# Designing a minibinder for a DUF6950 family protein

The target is a DUF6950 family protein from an unclassified Methylobacterium.

Target sequence: MTLAEHLRTGASEPFVWGVADCCLFPSDWILTQTGIDAAAPLRGRYRTPVGAARHIKRRGGFVRMVSDLMAAAGFLETDDPQPGDVGVIHLGDGFAFAIRTRVGWASKSLSGLGCGPFRHVVAWTIPSKAQPQ

Starting binder sequence: MKKIEVTIKIEKNEDGNNILVVRVNGKPIEVVPISGDPKEIKKTLKRSEQKIFLEVALKLDDDFSDEEEDEELYKKLRKALKKLL

In silico complex, binder last:
Amino acid sequence: MTLAEHLRTGASEPFVWGVADCCLFPSDWILTQTGIDAAAPLRGRYRTPVGAARHIKRRGGFVRMVSDLMAAAGFLETDDPQPGDVGVIHLGDGFAFAIRTRVGWASKSLSGLGCGPFRHVVAWTIPSKAQPQ
Amino acid sequence: MKKIEVTIKIEKNEDGNNILVVRVNGKPIEVVPISGDPKEIKKTLKRSEQKIFLEVALKLDDDFSDEEEDEELYKKLRKALKKLL
Repeated sequence: MTLAEHLRTGASEPFVWGVADCCLFPSDWILTQTGIDAAAPLRGRYRTPVGAARHIKRRGGFVRMVSDLMAAAGFLETDDPQPGDVGVIHLGDGFAFAIRTRVGWASKSLSGLGCGPFRHVVAWTIPSKAQPQ
Repeated sequence: MKKIEVTIKIEKNEDGNNILVVRVNGKPIEVVPISGDPKEIKKTLKRSEQKIFLEVALKLDDDFSDEEEDEELYKKLRKALKKLL
């Protein structure tokens, strides 16, 4: 699975709470690259925006929640995220979990897949295997 | 399981602007003012439904205890918004 293929899938699939949402879109990418599901505690555990809010609130807010999940999964923070890495970005009045691309941060929201030069709060290196071309 | 009562109304703030006020068991939650033409307000609410419900749920002082209460609150929010539309 290449980053471009994952982005195309994210752009074409509908937003679904607990299946294909802001948190699970980057988590699925991590899973394809590493075999590690950083979002395992959340996957399939909610299907409404109310359920999503419960998980966020119980884990101390969005940034804290994602940071704890990434740390528990063993991923290391980076100050210089590269294409294929992940991070928490500022988006509107809140935050989103996103994938670093060559031209910015890609995130999935209720409006679909967006990409832009957003500012990150925190980022993690995602190891990837060299592809035999 | 607690009884959950939800109302949603468009009210005016101190500046005369329209705001969406969601009350869950009597506790008011003000959603950011919905600016624009009165004809467009209902269109905006319909388009933004899921975002509004996430914002309301994040702002609640009380957490609901499980998925059943999450589902009940969500159902009540949708019903209340539909009455407004």

None of these binders has been made or tested, so every structure and binding effect is a computed prediction.

## The end of helix 1 and its surroundings

Candidate 1 changes L to I at position 58, L to P at 60, F to Y at 64 and E to Q at 71. Binder L58 rests against target A53, I56 and K57, and binder E71 forms a salt bridge with target R47. Loop residues 60 and 64 make backbone hydrogen bonds to target K57 and R58, respectively.

After these substitutions, predicted affinity is far lower, and the binder cannot be placed reliably. Proline may distort the loop, and glutamine lacks the charge for a salt bridge.

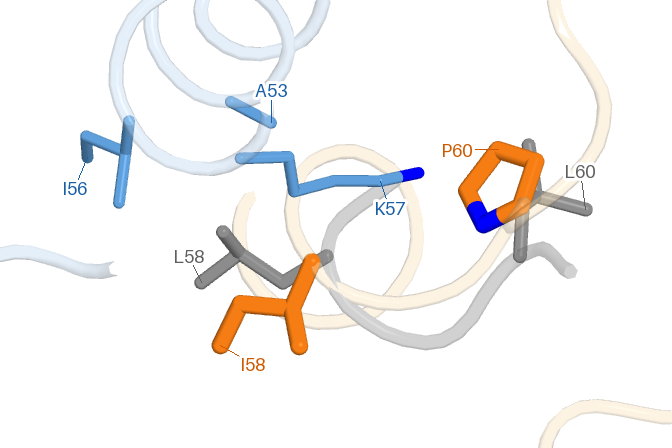
L to I at 58 and L to P at 60, overlaid on the parent pose near target A53, I56 and K57, with old side chains gray, new ones orange and target residues blue. Throughout, dashed lines are the polar contacts of just the one model drawn; the description keeps to bonds found in a majority of the models.

Candidate 2 changes A to I at position 57 and L to E at 73. Both original residues touch target V50, and binder A57 also makes a backbone hydrogen bond to target K57.

The predicted effect on target engagement is a large reduction, with no dependable pose. Isoleucine may crowd a tight spot, while glutamate puts a charge against a nonpolar surface.

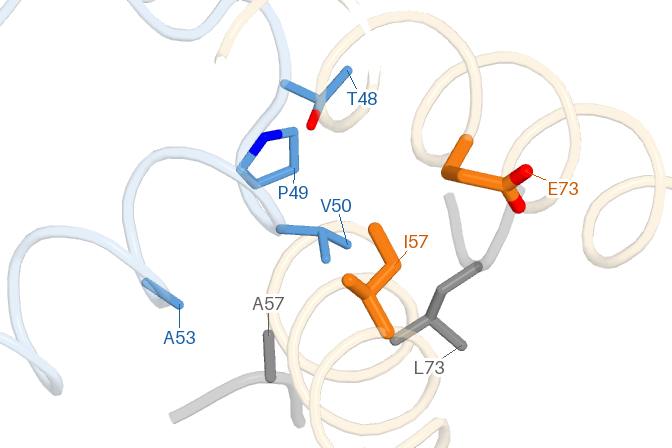
A to I at 57 and L to E at 73, overlaid on the parent pose near target T48, P49, V50 and A53.

## Around target W17 and P49

Candidate 3 changes Q to E at position 50 and K to Q at 51. In helix 1, binder Q50 hydrogen bonds to target W17 and lies against target P49 and L110. Binder K51 only grazes target L110.

This variant is the stronger predicted binder and becomes the parent sequence. The contacts are unchanged, so they do not explain the gain. Both substitutions make the binder more negative, which may suit a site rich in arginine and lysine.

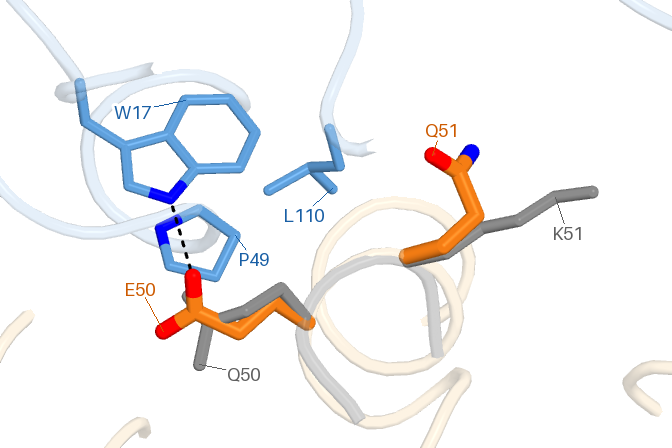
Q to E at 50 and K to Q at 51, with target W17, P49 and L110.

Candidate 4 changes E to V at position 50 and E to Y at 71. These glutamates supply the hydrogen bond to target W17 and a salt bridge to target R47, respectively.

Here, modelled binding gets much worse. Valine touches target W17, P49 and L110, and tyrosine touches target R47 and T48, but both polar interactions are gone. Binder E67 settles against target R47, while binder F53 leaves target P49. The added nonpolar contact apparently cannot replace the polar pairing.

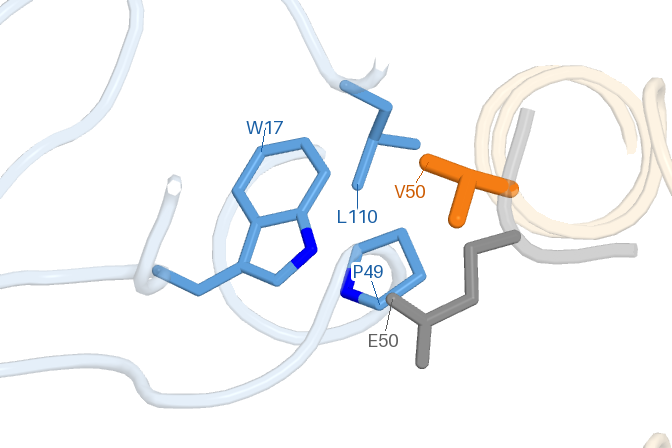
E to V at 50, with target W17, P49 and L110.

Candidate 5 revisits the same glutamates, changing E to A at position 50 and E to D at 71.

These substitutions are expected to make the binder less potent. Aspartate keeps the salt bridge to target R47 but loses the packing, alanine reaches only target L110, and binder F53 again leaves target P49. The retained charge may be why the drop is smaller than in candidate 4.

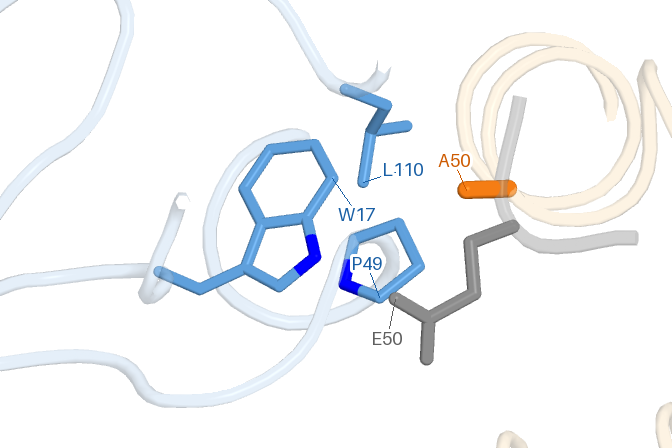
E to A at 50, with target W17, P49 and L110.

Candidate 6 changes F to Y at position 53, A to R at 57, E to R at 67 and L to E at 77. Binder F53 contacts target P49, and binder A57 sits against target V50, which binder L77 brushes. In this parent, binder E67 pairs with target R47.

What these substitutions produce is much weaker predicted binding, without a credible pose. Arginine may be too large at 57 and repelled by target R47 at 67.

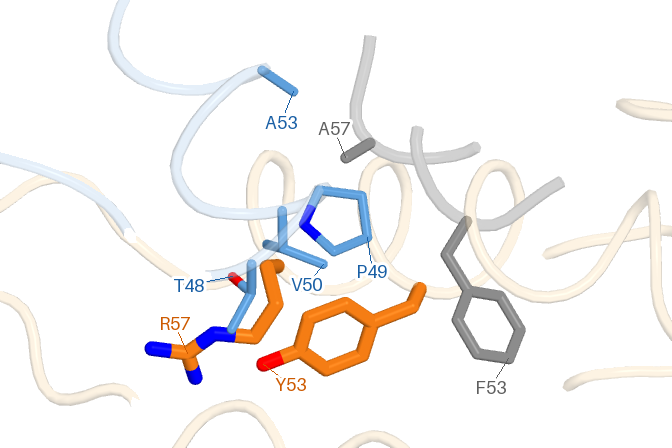
A to R at 57 and F to Y at 53, overlaid on the parent pose near target T48, P49, V50 and A53.

Candidate 7 changes E to L at position 50, which hydrogen bonds to target W17, and Q to R at 51, which skims target L110.

After this pair, computed affinity is far lower. Leucine touches target W17, P49 and L110 but cannot hydrogen bond, and arginine still only skims L110. The lost bond and the more positive charge are both plausible causes.

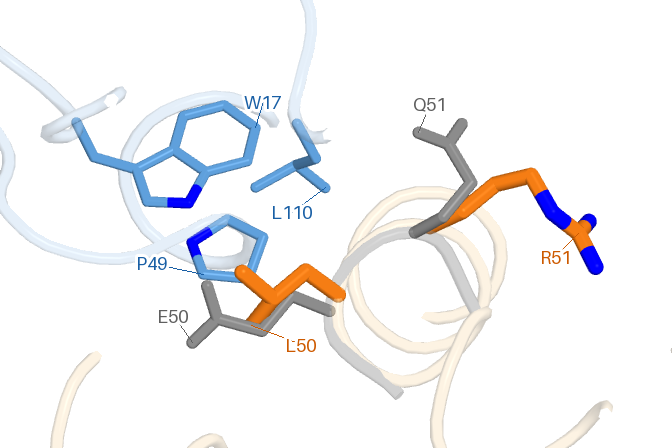
E to L at 50 and Q to R at 51, with target W17, P49 and L110.

## Along the target helix and its approach

Candidate 8 changes E to I at position 50, L to Y at 58, L to W at 60 and E to G at 67. The glutamates engage target W17 and R47, respectively. Binder L58 lies against target A53, I56 and K57, and the backbone of binder L60 bonds to that lysine.

Predicted engagement is greatly reduced, and no trustworthy pose emerges. Removing two polar partners while adding two bulky rings offers several possible causes.

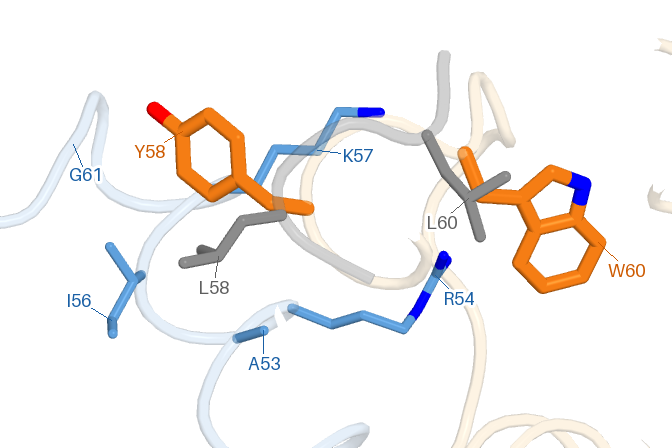
L to Y at 58 and L to W at 60, with target A53, R54, I56, K57 and G61.

Candidate 9 changes L to K at position 60, D to Q at 62, S to A at 65 and D to E at 70. Binder residues 60 and 65 make backbone hydrogen bonds to target K57 and R58, respectively, and binder D62 grazes that lysine. In helix 2, binder D70 nestles against target V50 and G51 and forms a salt bridge with target R54.

This variant is predicted to be much the weaker binder, with its placement uncertain. The more positive loop may be repelled, or glutamate may be too long for position 70.

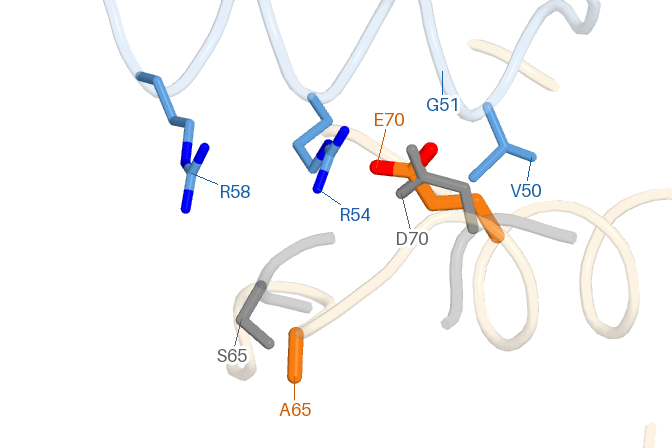
D to E at 70 and S to A at 65, with target V50, G51, R54 and R58.

Candidate 10 changes A to L at position 57, which sits against target V50, and F to V at 64, which in this parent lightly touches target R54 and R58.

In this case, modelled binding gets much worse. Leucine keeps the backbone bond to target K57 but trades target V50 for A53, R54 and K57, and valine makes no lasting contact. The hydrogen bond to target W17 disappears, and binder F53 and L54 both leave target P49. The larger side chain at 57 probably pushes helix 1 out of place.

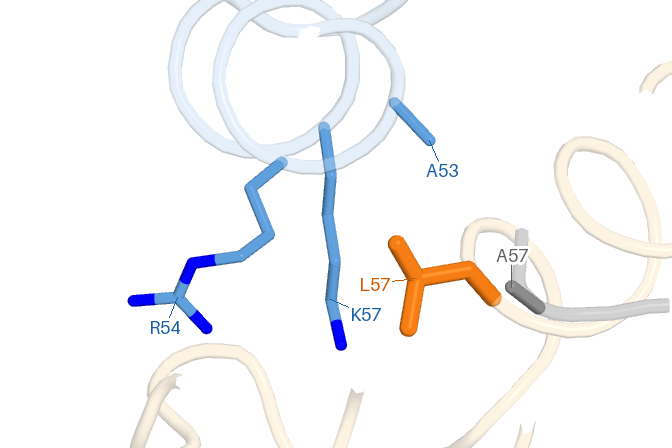
A to L at 57, with the parent overlaid on the new pose near target A53, R54 and K57.

Candidate 11 changes E to P at position 50, the partner of target W17, and Y to N at 74, whose ring covers target T48, P49 and V50.

These substitutions are expected to make the binder far less potent. Both new residues lose target P49, and the hydrogen bond to target W17 is gone, although binder Q51 moves closer to target L110. Proline may disturb helix 1, and asparagine probably cannot cover the surface that tyrosine does.

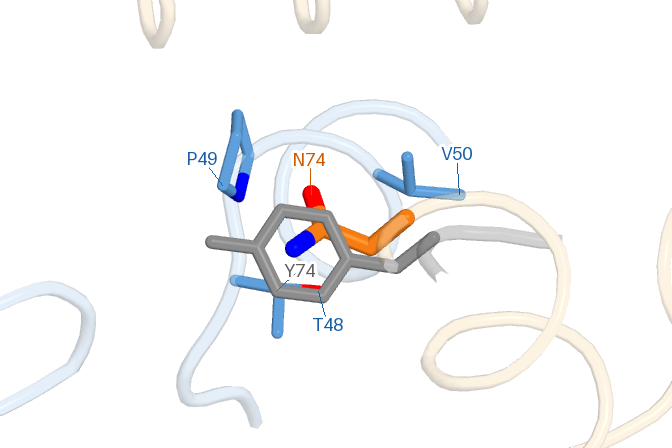
Y to N at 74, with target T48, P49 and V50.

## The middle of helix 1 and the wider interface

Candidate 12 changes T to E at position 7, D to N at 15, E to K at 30 and L to F at 54. Only binder L54 has steady contacts, with target P49 and A53.

The predicted result is tighter binding, and this becomes the parent sequence. Phenylalanine keeps those contacts and adds target W17, A52 and I56, while binder E50 now also packs against W17. The ring likely fills a nonpolar patch more completely. The other new residues stay off the target, but their contribution cannot be excluded.

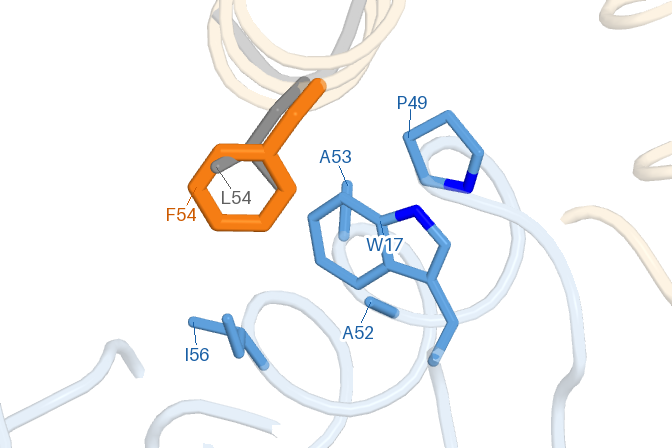
L to F at 54, with target W17, P49, A52, A53 and I56.

Candidate 13 changes E to L at position 50, A to L at 57, E to L at 67 and D to E at 70. Binder E50 bonds to target W17, and binder A57 meets target V50. Binder D70 pairs with target R54, which binder E67 now only brushes.

After these substitutions, predicted affinity is far lower, with no reliable pose. The lost hydrogen bond and crowding near target V50 are likely contributors.

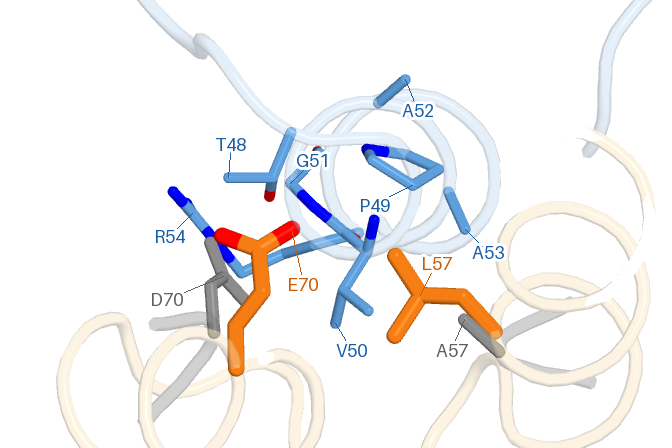
D to E at 70 and A to L at 57, overlaid on the parent pose near target residues T48 through R54.

Candidate 14 changes L to W at position 60, whose backbone bonds to target K57, and E to D at 67, which grazes target R54.

Computed engagement is reduced relative to the parent sequence. The backbone bond survives, tryptophan adds no contact, and aspartate drifts off the target. These small differences do not clearly explain the loss.

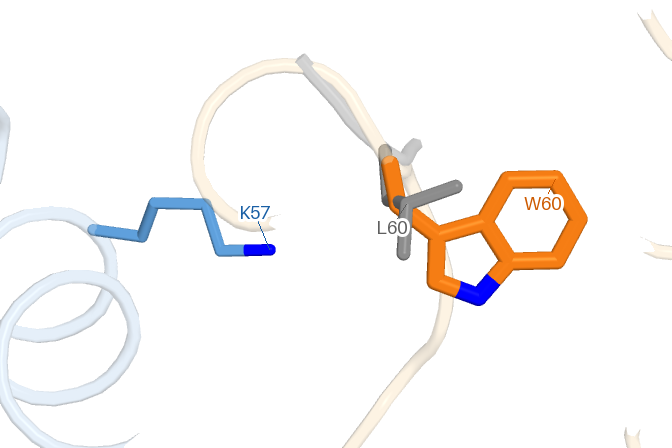
L to W at 60, with target K57.

Candidate 15 changes Q to K at position 51, at the edge of target L110, and F to I at 53, against target P49.

This variant is the weaker predicted binder. Both positions keep their contacts, but binder E50 no longer packs against target W17, nor binder L58 against target K57. Isoleucine may seat the helix differently, or a positive charge at 51 may be unfavorable, in keeping with candidates 3 and 7.

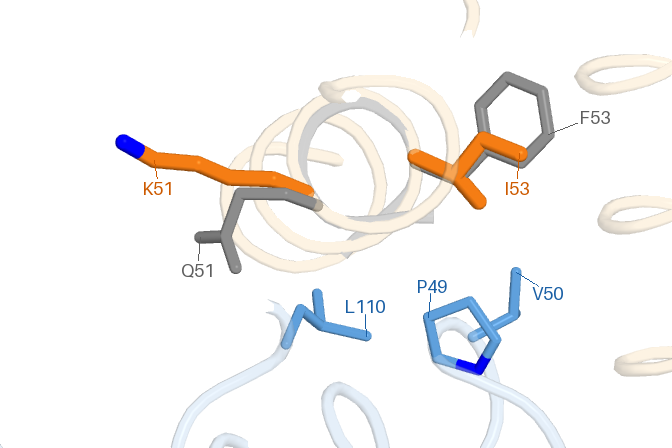
F to I at 53 and Q to K at 51, with target P49, V50 and L110.

## Helix 2 and the target arginines

Candidate 16 changes E to D at position 50, E to Q at 67, D to N at 70 and L to F at 73. Binder E50 bonds to target W17, and binder L73 touches target V50. Binder D70 pairs with target R54, and binder E67 brushes it.

Here, modelled binding gets worse. Positions 50 and 73 keep their contacts, and glutamine grazes target R45 and R47. Asparagine stays against target V50 and G51 but loses R54, and binder F53 leaves target P49. The missing salt bridge is a plausible cause.

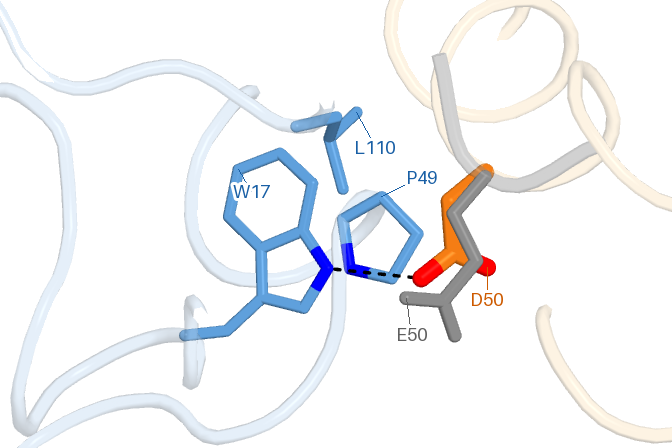
E to D at 50, with target W17, P49 and L110.

Candidate 17 changes L to M at position 58, F to M at 64, E to L at 67 and D to L at 70. Binder L58 lies against target A53, I56 and K57, and binder F64 skims target R58. Binder E67 and D70 face target R54 as before.

These substitutions are expected to make the binder far less potent. Position 58 keeps its contacts, but leucine at 70 shifts to target A53, R54 and K57 with no salt bridge. Fresh contacts appear, including a salt bridge from binder K59 to target D93, while binder E50, F54 and A57 lose target L110, P49 and V50, respectively. Aspartate at 70 probably helps hold the binder in register.

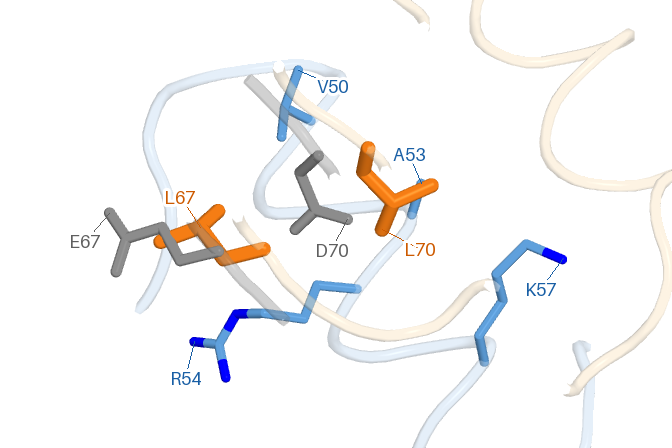
D to L at 70 and E to L at 67, with the parent overlaid on the new pose near target V50, A53, R54 and K57.

## What the target asks of a binder

The best design is candidate 12, which also carries the substitutions of candidate 3. It is predicted to bind better than the starting design, and its interface is modelled with confidence.

Final binder sequence: MKKIEVEIKIEKNENGNNILVVRVNGKPIKVVPISGDPKEIKKTLKRSEEQIFFEVALKLDDDFSDEEEDEELYKKLRKALKKLL

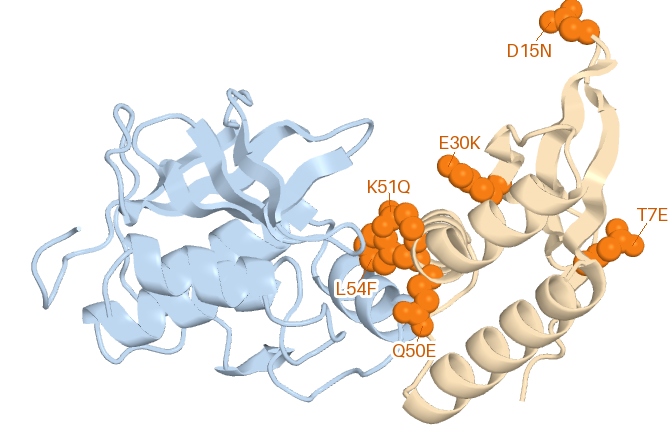
The whole final complex, with the target pale blue, the binder pale orange and side chains that differ from the start as orange spheres.

Because substitutions always come in groups, each preference is an inference. On helix 1, the predictions favor glutamate at 50 to hydrogen bond with target W17, neutral glutamine at 51, and a small alanine at 57 against target V50. They favor phenylalanine at 53 and 54 and leucine at 58 to cover the nonpolar surface from target P49 to I56. The following loop contributes backbone bonds from 60 and 65 to target K57 and R58.

On helix 2, they favor aspartate at 70 and glutamate at 71 to pair with target R54 and R47, respectively, with leucine at 73 against target V50 and tyrosine at 74 over target T48 to V50.

The predictions argue against nonpolar residues at 50, positive charge at 51, bulk at 57, removing the charge at 70 or 71, and shrinking the ring at 74.